# Changes to a minibinder against a Bacteroidales AraC family regulator

The target was an AraC family transcriptional regulator from Bacteroidales, possibly a single domain of it.

Target sequence: MDLEHTICNVIKEKYEFPLMELKEKTGLNFHELFYLLGKLTADGKVTLSVRANAETDYAYQSRHEYLFHRFMDLTAKYLPQERNINFYASKLCITPKYLSYIVKQASGKTPTILIKEKVMDEIKYRLCHTQATIKEITYALNFPNPSFFGKYFKAETGISPAAYRTKYAKNPNQQSSATASVHKSYK

Starting binder sequence: SPQFIRVTRKDLIEFLKETLGEGSEEIIEEYLPPDVDAEQLAEDYYENPEKALEQIARRMAARAQ

Folding the sequences together gives this model.
């Protein structure tokens, strides 16, 4: 009873509480800790969230911080092909307006701006460092047609994709290869 | 509103190293299934710690085959 009350009060300090910090603060060994967590889980008082990726070992201080990192993970997975903010908000089970608020608080930018920056970086890479045609880039990035792609790119850079390639590609005739196409930059 | 406790793969490895004993470290690190449900493991542990440990140890041994 006293240990359960202590655990429940401690975990309220954060939206998602790290297991090892809880172990340290309570002084419990792993047997005692897992036994009590099993009871609290069975009673519906806590939920154990599992993260397989060591890079997500970071402890979140608030729901806003958690949602921001989830958004960034989703963009790393689905960009550049999925650019619609409604898709990301839906994956997070929040409104696009609330997503915009969270992302702006955390990064100083709206999710639309962050997505555009990442997509533009990928387009520029393909224009400057691959032999992919404008048509190939269009459909690889899930744009509806080359005219739409060209307008999207020109709105941001002021020049067409073809003009950008001519101006900034170091060797525009350099043959692309399978190894060159393994570029894994979702920044 | 839900109260969340974050459990990582490293946390599960450390739990099992302590409860299964020192000779098990390499087997745990290599063969712990990636799909272990930490909530179910904790609930099983509450019901019967020795049985819960025996069940996860069997899963690791099967993967070592």
């Amino acid at each position: 009873m006293d240990l359960e009350h202590t655990i429940c009060n401690v975990i309220k300090e954060k939206y998602e509480f790290p297991l090892m910090e809880l172990k340290e603060k309570t002084g419990l060994n792993f047997h005692e800790l897992f036994y009590l967590l099993g009871k609290l889980t069975a009673d519906g008082k806590v939920t154990l969230s599992v993260r397989a990726n060591a890079e997500t070992d970071y402890a979140y201080q608030s729901r806003h911080e958690y949602l921001f990192h989830r958004f960034m993970d989703l963009t790393a997975k689905y960009l550049p092909q999925e650019r619609n903010i409604n898709f990301y908000a839906s994956k997070l089970c929040i409104t696009p307006k609330y997503l915009s608020y969270i992302v702006k608080q955390a990064s100083g930018k709206t999710p639309t701006i962050l997505i555009k920056e990442k997509v533009m970086d990928e387009i520029k890479y393909r224009l400057c460092h691959t032999q992919a045609t404008i048509k190939e880039i269009t459909y690889a990035l899930n744009f509806p047609n080359p005219s739409f792609f060209g307008k999207y790119f020109k709105a941001e850079t002021g020049i067409s994709p073809a003009a950008y390639r001519t101006k900034y590609a170091k060797n525009p005739n350099q043959q692309s290869s399978a190894t060159a196409s393994v570029h894994k930059s979702y920044k | 509103s839900p109260q969340f406790i974050r459990v990582t793969r490293k946390d599960l490895i450390e739990f099992l190293k302590e409860t299964l004993g020192e000779g098990s470290e390499e087997i745990i690190e290599e063969y712990l299934p990636p799909d272990v449900d930490a909530e179910q493991l904790a609930e099983d542990y509450y019901e019967n710690p020795e049985k819960a440990l025996e069940q996860i140890a069997r899963r690791m041994a099967a993967r070592a085959q």

All structures were computer models, and the effects on binding were predicted from them, not measured.

## Glu18 to Ile and Tyr46 to Met

Glu18, in the binder's first helix, lay against target Phe30 and hydrogen-bonded to its backbone. Tyr46, in the third helix, covered target Tyr35, Gly38 and Lys39. Changing them to Ile and Met was predicted to weaken binding severely, so the starting design remained the baseline. The mutant could not be placed reliably on the target, and the two effects could not be separated.

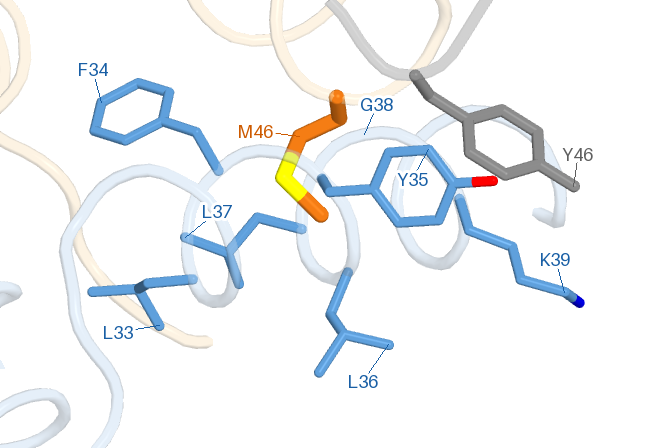
Binder Tyr46 (gray) to Met (orange), overlaid on the earlier pose, with target residues including Tyr35, Gly38 and Lys39 in blue. In every panel, a dashed line is a polar contact in that particular model; some don't hold up in repeat predictions, and the text doesn't count them.

## Glu14 to Trp and Ala42 to Leu

The binder's Glu14 rested on target Phe30 from the first helix, while its Ala42 grazed target Phe34, Leu37, Gly38 and Leu48 from the third. Trp and Leu together were predicted to be strongly deleterious. No trustworthy binding mode emerged. Both side chains had grown, so crowding was plausible at either site.

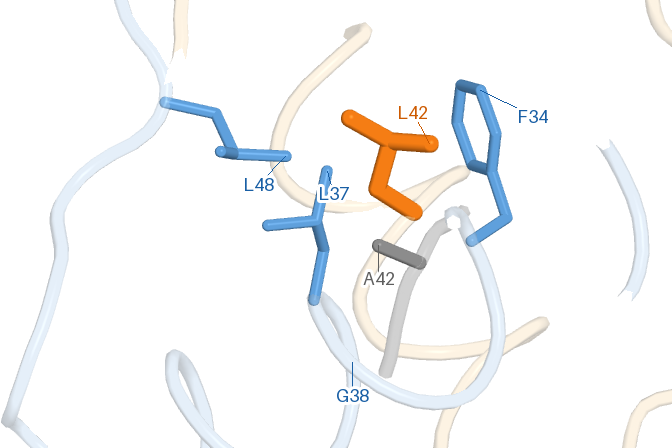
Binder Ala42 to Leu, overlaid on the earlier pose beside target Phe34, Leu37, Gly38 and Leu48.

## Phe4 to Ile

In the binder's strand, Phe4 contacted target Tyr15, Glu16 and Thr47 and shared a backbone hydrogen bond with target Phe17. Ile was predicted to be neutral and was not kept. It retained all but the Thr47 contact, and binder Pro2 settled against target Val46. The aromatic ring appeared dispensable.

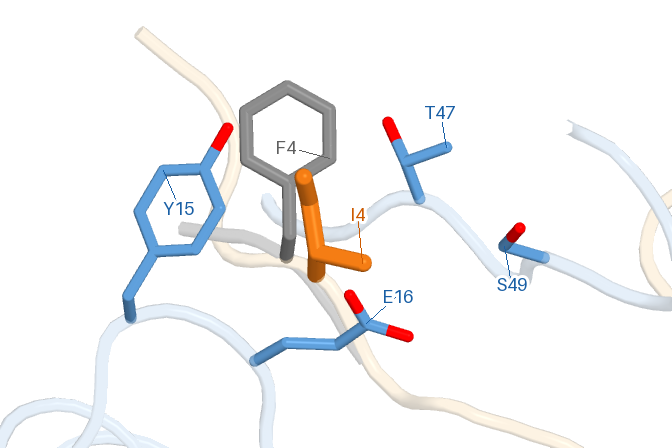
Binder Phe4 to Ile, with target Tyr15, Glu16, Thr47 and Ser49.

## Glu26 to Lys and Tyr45 to Phe

Glu26, in the binder's second helix, had no lasting contact with the target. Tyr45, in the third, lay against target His31, Phe34 and Tyr35 and hydrogen-bonded to that histidine. With Lys and Phe, predicted binding was essentially unchanged, and the baseline stood. Phe45 kept the packing without the hydrogen bond, while binder Thr19 reached target His31. The ring seemed to matter more than its hydroxyl, although offsetting effects were possible.

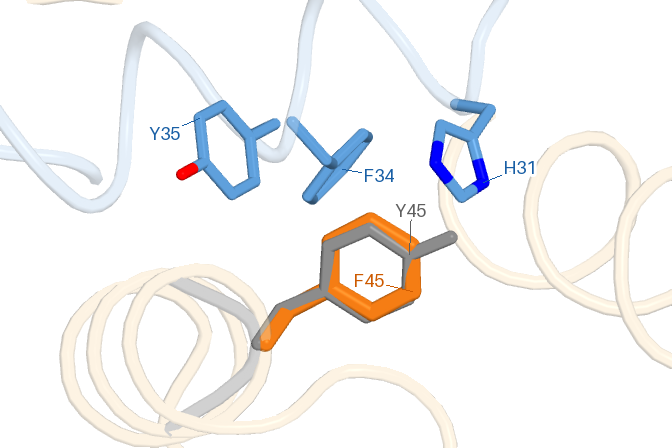
Binder Tyr45 to Phe, with target His31, Phe34 and Tyr35.

## Ala42 to Asn

This change put a polar amide where the binder's alanine had only brushed target Phe34, Leu37, Gly38 and Leu48. It was predicted to weaken binding sharply, and the modelled complex was too uncertain for contacts to be read. Asparagine was probably too large for this tight, nonpolar site, which also offered little to replace the water around an amide.

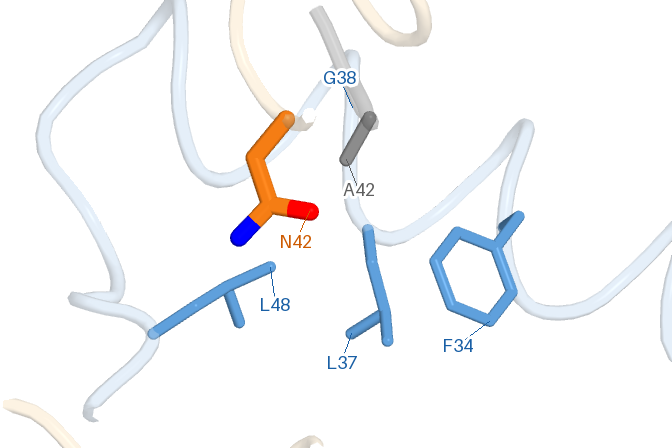
Binder Ala42 to Asn, overlaid on the earlier pose near target Phe34, Leu37, Gly38 and Leu48.

## Phe15 to Pro

From the binder's first helix, Phe15 touched two target rings, Phe30 and Phe34. Proline was predicted to be deleterious. It reached only Phe30, which lost its contacts with binder Glu14 and Glu18, while binder Leu41 and Ala42 came against Phe34. Losing the large side chain between the two rings was the likely cost, and proline may also have distorted the helix.

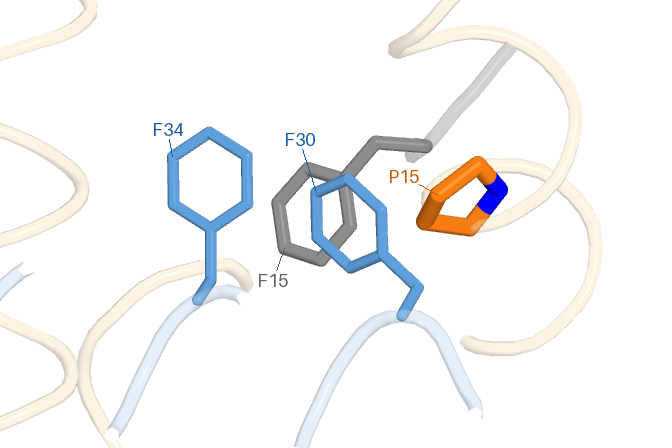
Binder Phe15 to Pro, with target Phe30 and Phe34.

## Phe4 to Pro

Here proline replaced the binder's strand residue that lay on target Tyr15, Glu16 and Thr47. The change was predicted to strengthen binding, and this mutant became the baseline.

Pro4 still touched Tyr15 and Glu16 and kept the backbone bond to target Phe17, presumably through its carbonyl, since proline has no amide hydrogen. Binder Pro2 now met target Val46 and Thr47, though binder Glu18 lost its hydrogen bond to target Phe30. Because Ile4 had made the same direct contacts without benefit, the gain may have come from proline holding the strand near its bound shape.

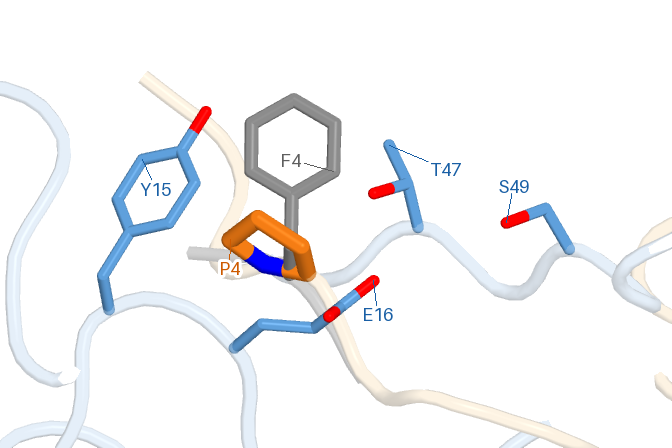
Binder Phe4 to Pro, with target Tyr15, Glu16, Thr47 and Ser49.

## Glu39 to Leu and Tyr45 to Leu

Both positions sat in the binder's third helix. Glu39 contacted target Thr41, Thr47 and Leu48, hydrogen-bonding to the Leu48 backbone, and Tyr45 engaged target His31, Phe34 and Tyr35. Against the Pro4 baseline, the two leucines were predicted to weaken binding greatly. Leu39 merely grazed target Val50, Leu45 made no persistent contact, and binder Leu12 and Ala38 lost packing too. Two attachment points had apparently gone at once, leaving each one's share unknown.

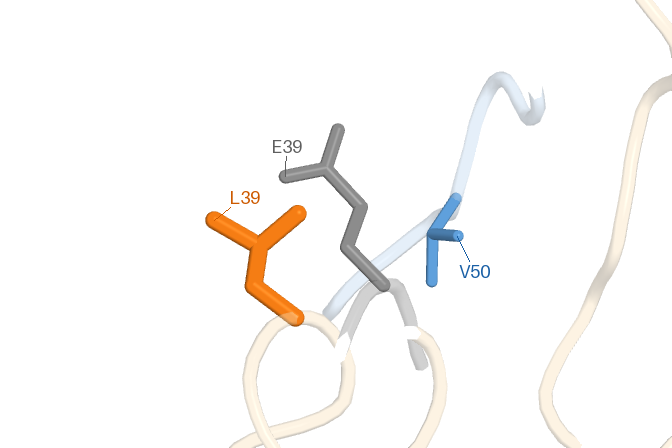
Binder Glu39 to Leu, with target Val50.

## Gln3 to Leu and Arg6 to Gly

Along the binder's strand, Gln3 touched target Ile11, and Arg6 lay against target Glu16, Pro18 and the like-charged Arg51. The prediction for Leu and Gly was strongly deleterious. Backbone hydrogen bonds survived at both positions, but their packing vanished, and binder Pro4 and Ile5 also lost contacts. Backbone pairing alone seemed insufficient. Glycine may have loosened the strand, though it was not tested separately.

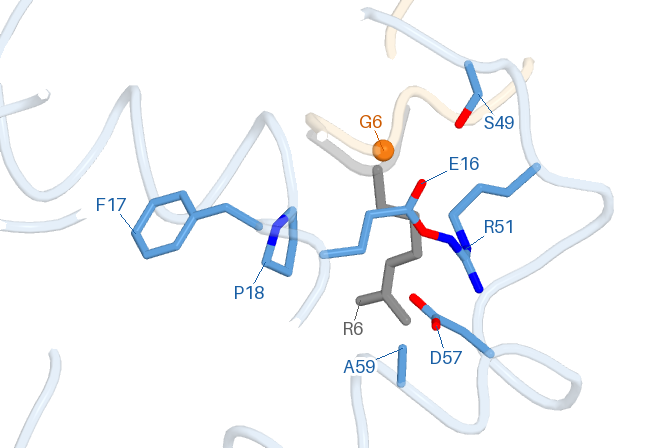
Binder Arg6 to Gly, with target residues including Glu16, Phe17, Pro18 and Arg51.

## Glu43 to Leu

Glu43, in the binder's third helix, rested on target Thr41 and Ala42. Leucine made no appreciable difference to predicted binding and was not carried forward. It touched the same two residues, with scattered contact changes elsewhere, suggesting that this site did not need a negative charge.

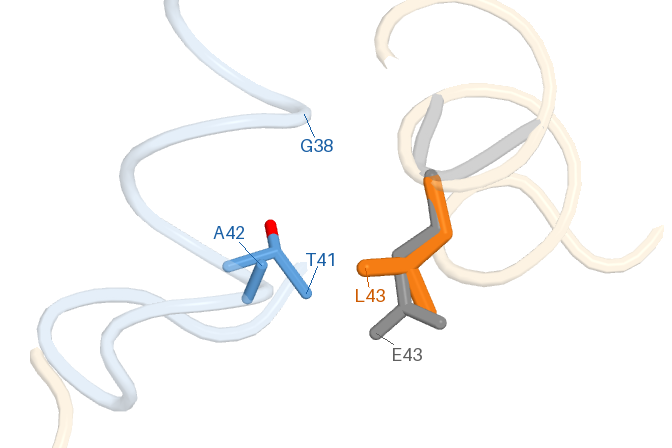
Binder Glu43 to Leu, with target Gly38, Thr41 and Ala42.

## Ala42 to Leu

Binder Ala42, in light contact with target Phe34, Leu37, Gly38 and Leu48, was now changed to Leu alone. Binding was predicted to be much weaker. Leu42 did pack against Phe34 and Leu48, but binder Ala38 moved from target Leu48 to Val50. As with asparagine, size was the likely problem: even a hydrophobic side chain could push the third helix out of its seat.

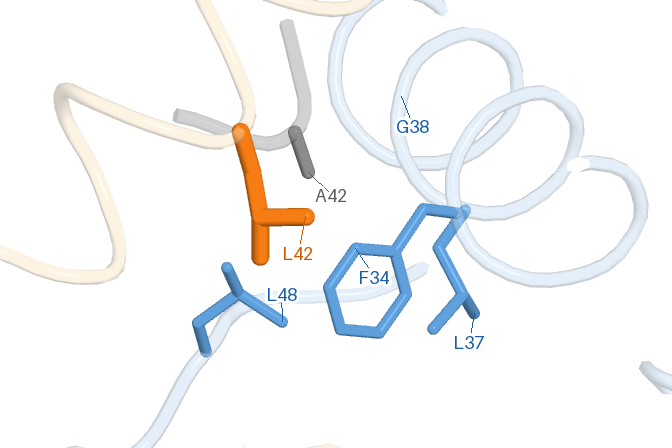
Binder Ala42 to Leu, with target Phe34, Leu37, Gly38 and Leu48.

## Ile5 to Phe and Asp11 to Ile

Ile5 pointed from the binder's strand into a hydrophobic cluster of target Ile11, Leu19, Val46 and Leu48. Binder Asp11, in the first helix, also touched Leu19. Substituting Phe and Ile was predicted to be highly deleterious and left the binder without a dependable placement. The rigid ring may have fitted the cluster poorly, but the change at position 11 could also have contributed.

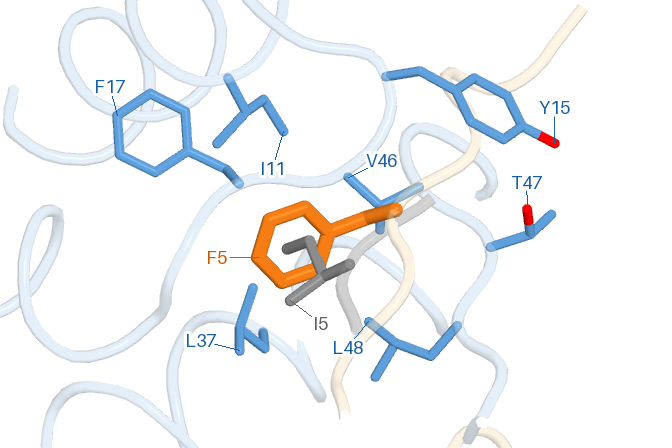
Binder Ile5 to Phe, with target residues including Ile11, Phe17, Val46 and Leu48.

## Phe15 to Val

Valine replaced the binder ring that spanned target Phe30 and Phe34. This was predicted to weaken binding. Like proline, it reached only Phe30. Binder Leu12 also lost Phe34, and new contacts to that ring from binder Leu41 and Ala42 evidently did not compensate. Both substitutions pointed to a need for reach, although neither residue favors a helix.

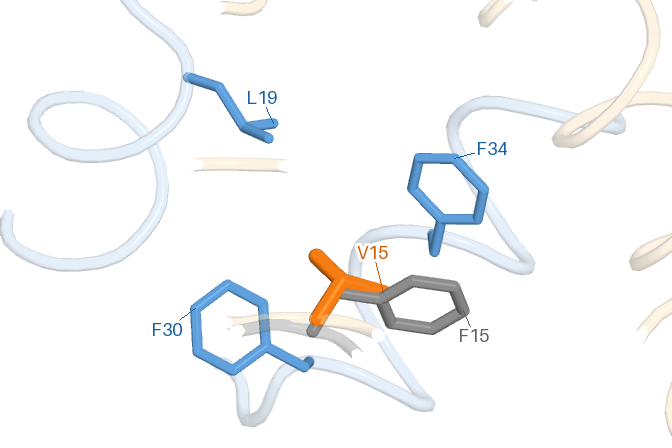
Binder Phe15 to Val, with target Leu19, Phe30 and Phe34.

## Ile5 to His

This mutant altered only binder Ile5, nestled among target Ile11, Leu19, Val46 and Leu48. A large loss of binding was predicted, and no convincing arrangement of the complex was found. A flat, polar imidazole probably matched neither the shape nor the chemistry of this aliphatic pocket.

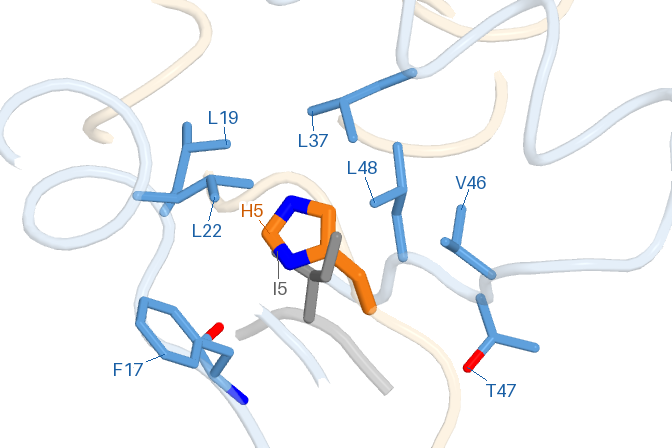
Binder Ile5 to His, overlaid on the earlier pose near target residues including Leu19, Val46 and Leu48.

## Glu39 to Ser and Tyr46 to His

In the binder's third helix, Glu39 lay across target Thr41, Thr47 and Leu48, and Tyr46 across target Tyr35, Gly38 and Lys39. Ser and His together were predicted to be beneficial, and both joined Pro4 in the baseline.

Ser39 gave up the glutamate's packing but kept its hydrogen bond to the Leu48 backbone and added one to Thr47. His46 preserved the tyrosine's contacts and gained a hydrogen bond to the Tyr35 backbone. The added polar bonds plausibly explained the gain, though neither change could be credited alone.

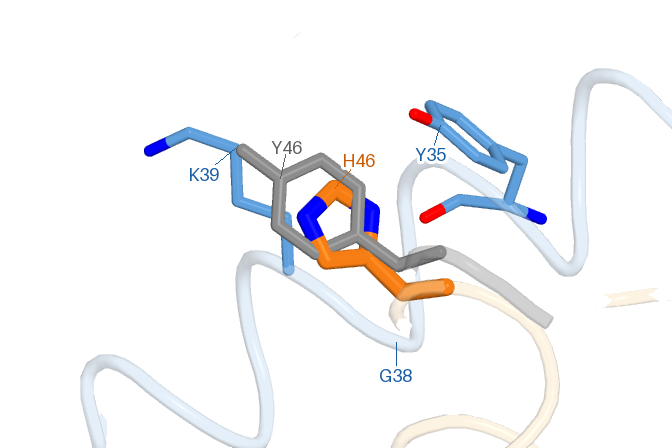
Binder Tyr46 to His, with target Tyr35, Gly38 and Lys39.

## Ile5 to Thr

In the new baseline, binder Ile5 touched target Ile11, Leu19 and Val46, and its backbone paired with target Thr47 and Ser49. Threonine was predicted to weaken binding drastically. The backbone bonds held, but the binder shifted and only the Leu19 packing remained. Threonine branches like isoleucine but is shorter and polar, so the pocket appeared to need a well-fitting hydrocarbon side chain.

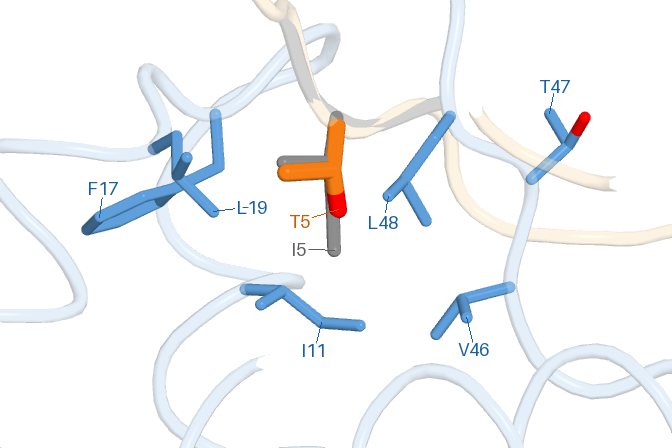
Binder Ile5 to Thr, with target residues including Ile11, Leu19, Val46 and Thr47.

## Ser39 to Met and Glu43 to His

Binder Ser39 hydrogen-bonded to target Thr47 and Leu48, while binder Glu43 leaned on target Thr41 and Ala42. Met and His were predicted to be deleterious and were not adopted. Met39 touched Thr41 and Thr47 but made neither hydrogen bond, His43 only skimmed the surface, and the binder moved. The lost bonds were a plausible cause, though poorer packing at position 43 may have contributed.

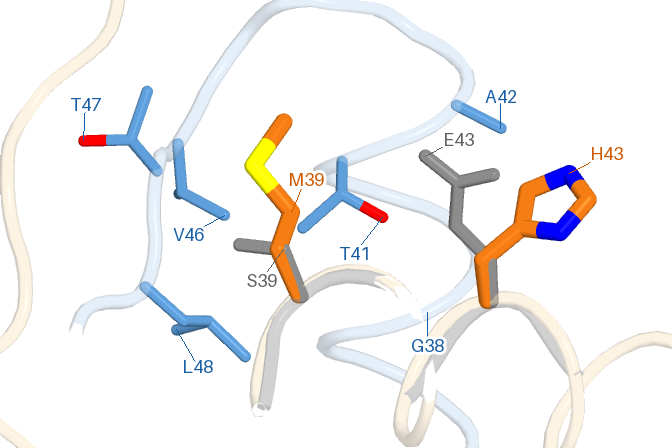
Binder Ser39 to Met and Glu43 to His, with target residues including Thr41, Ala42, Thr47 and Leu48.

## The resulting design and what the target favored

The best design carried Phe4 to Pro, Glu39 to Ser and Tyr46 to His. It was predicted to bind far more strongly than the starting design, with a confidently modelled interface.

Final binder sequence: SPQPIRVTRKDLIEFLKETLGEGSEEIIEEYLPPDVDASQLAEDYHENPEKALEQIARRMAARAQ

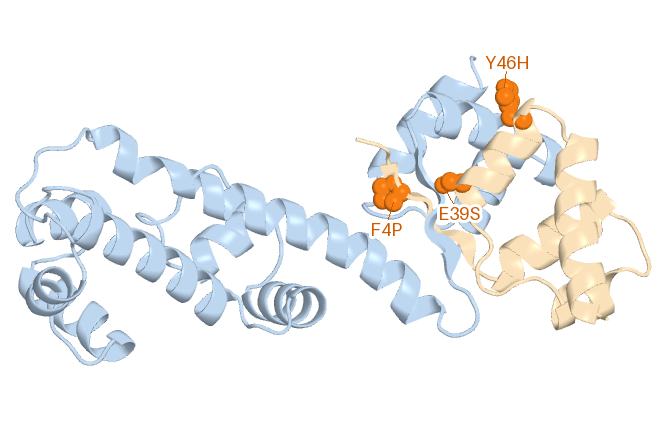
The final complex, with the target pale blue, the binder pale orange and the changed side chains as orange spheres.

The predictions favored a binder strand whose backbone paired with target Phe17 and Leu19 on one side and the target's Lys45 to Arg51 segment on the other. That strand did best with proline at position 4 and isoleucine filling the hydrophobic pocket at 5, with Gln3 and Arg6 retained.

On the binder's helices, they favored a large aromatic at 15 spanning target Phe30 and Phe34, a small residue at 42 and, less certainly, a ring at 45. Hydrogen-bonding serine at 39 and histidine at 46 were favored as a pair, while position 43 accepted glutamate or leucine.

The predictions argued against polar residues at binder position 5, shorter side chains at 15 and added bulk at 42. On the evidence of double mutants only, they also disfavored glycine at 6 and nonpolar residues at 39 that gave up the bond to the target's Leu48 backbone.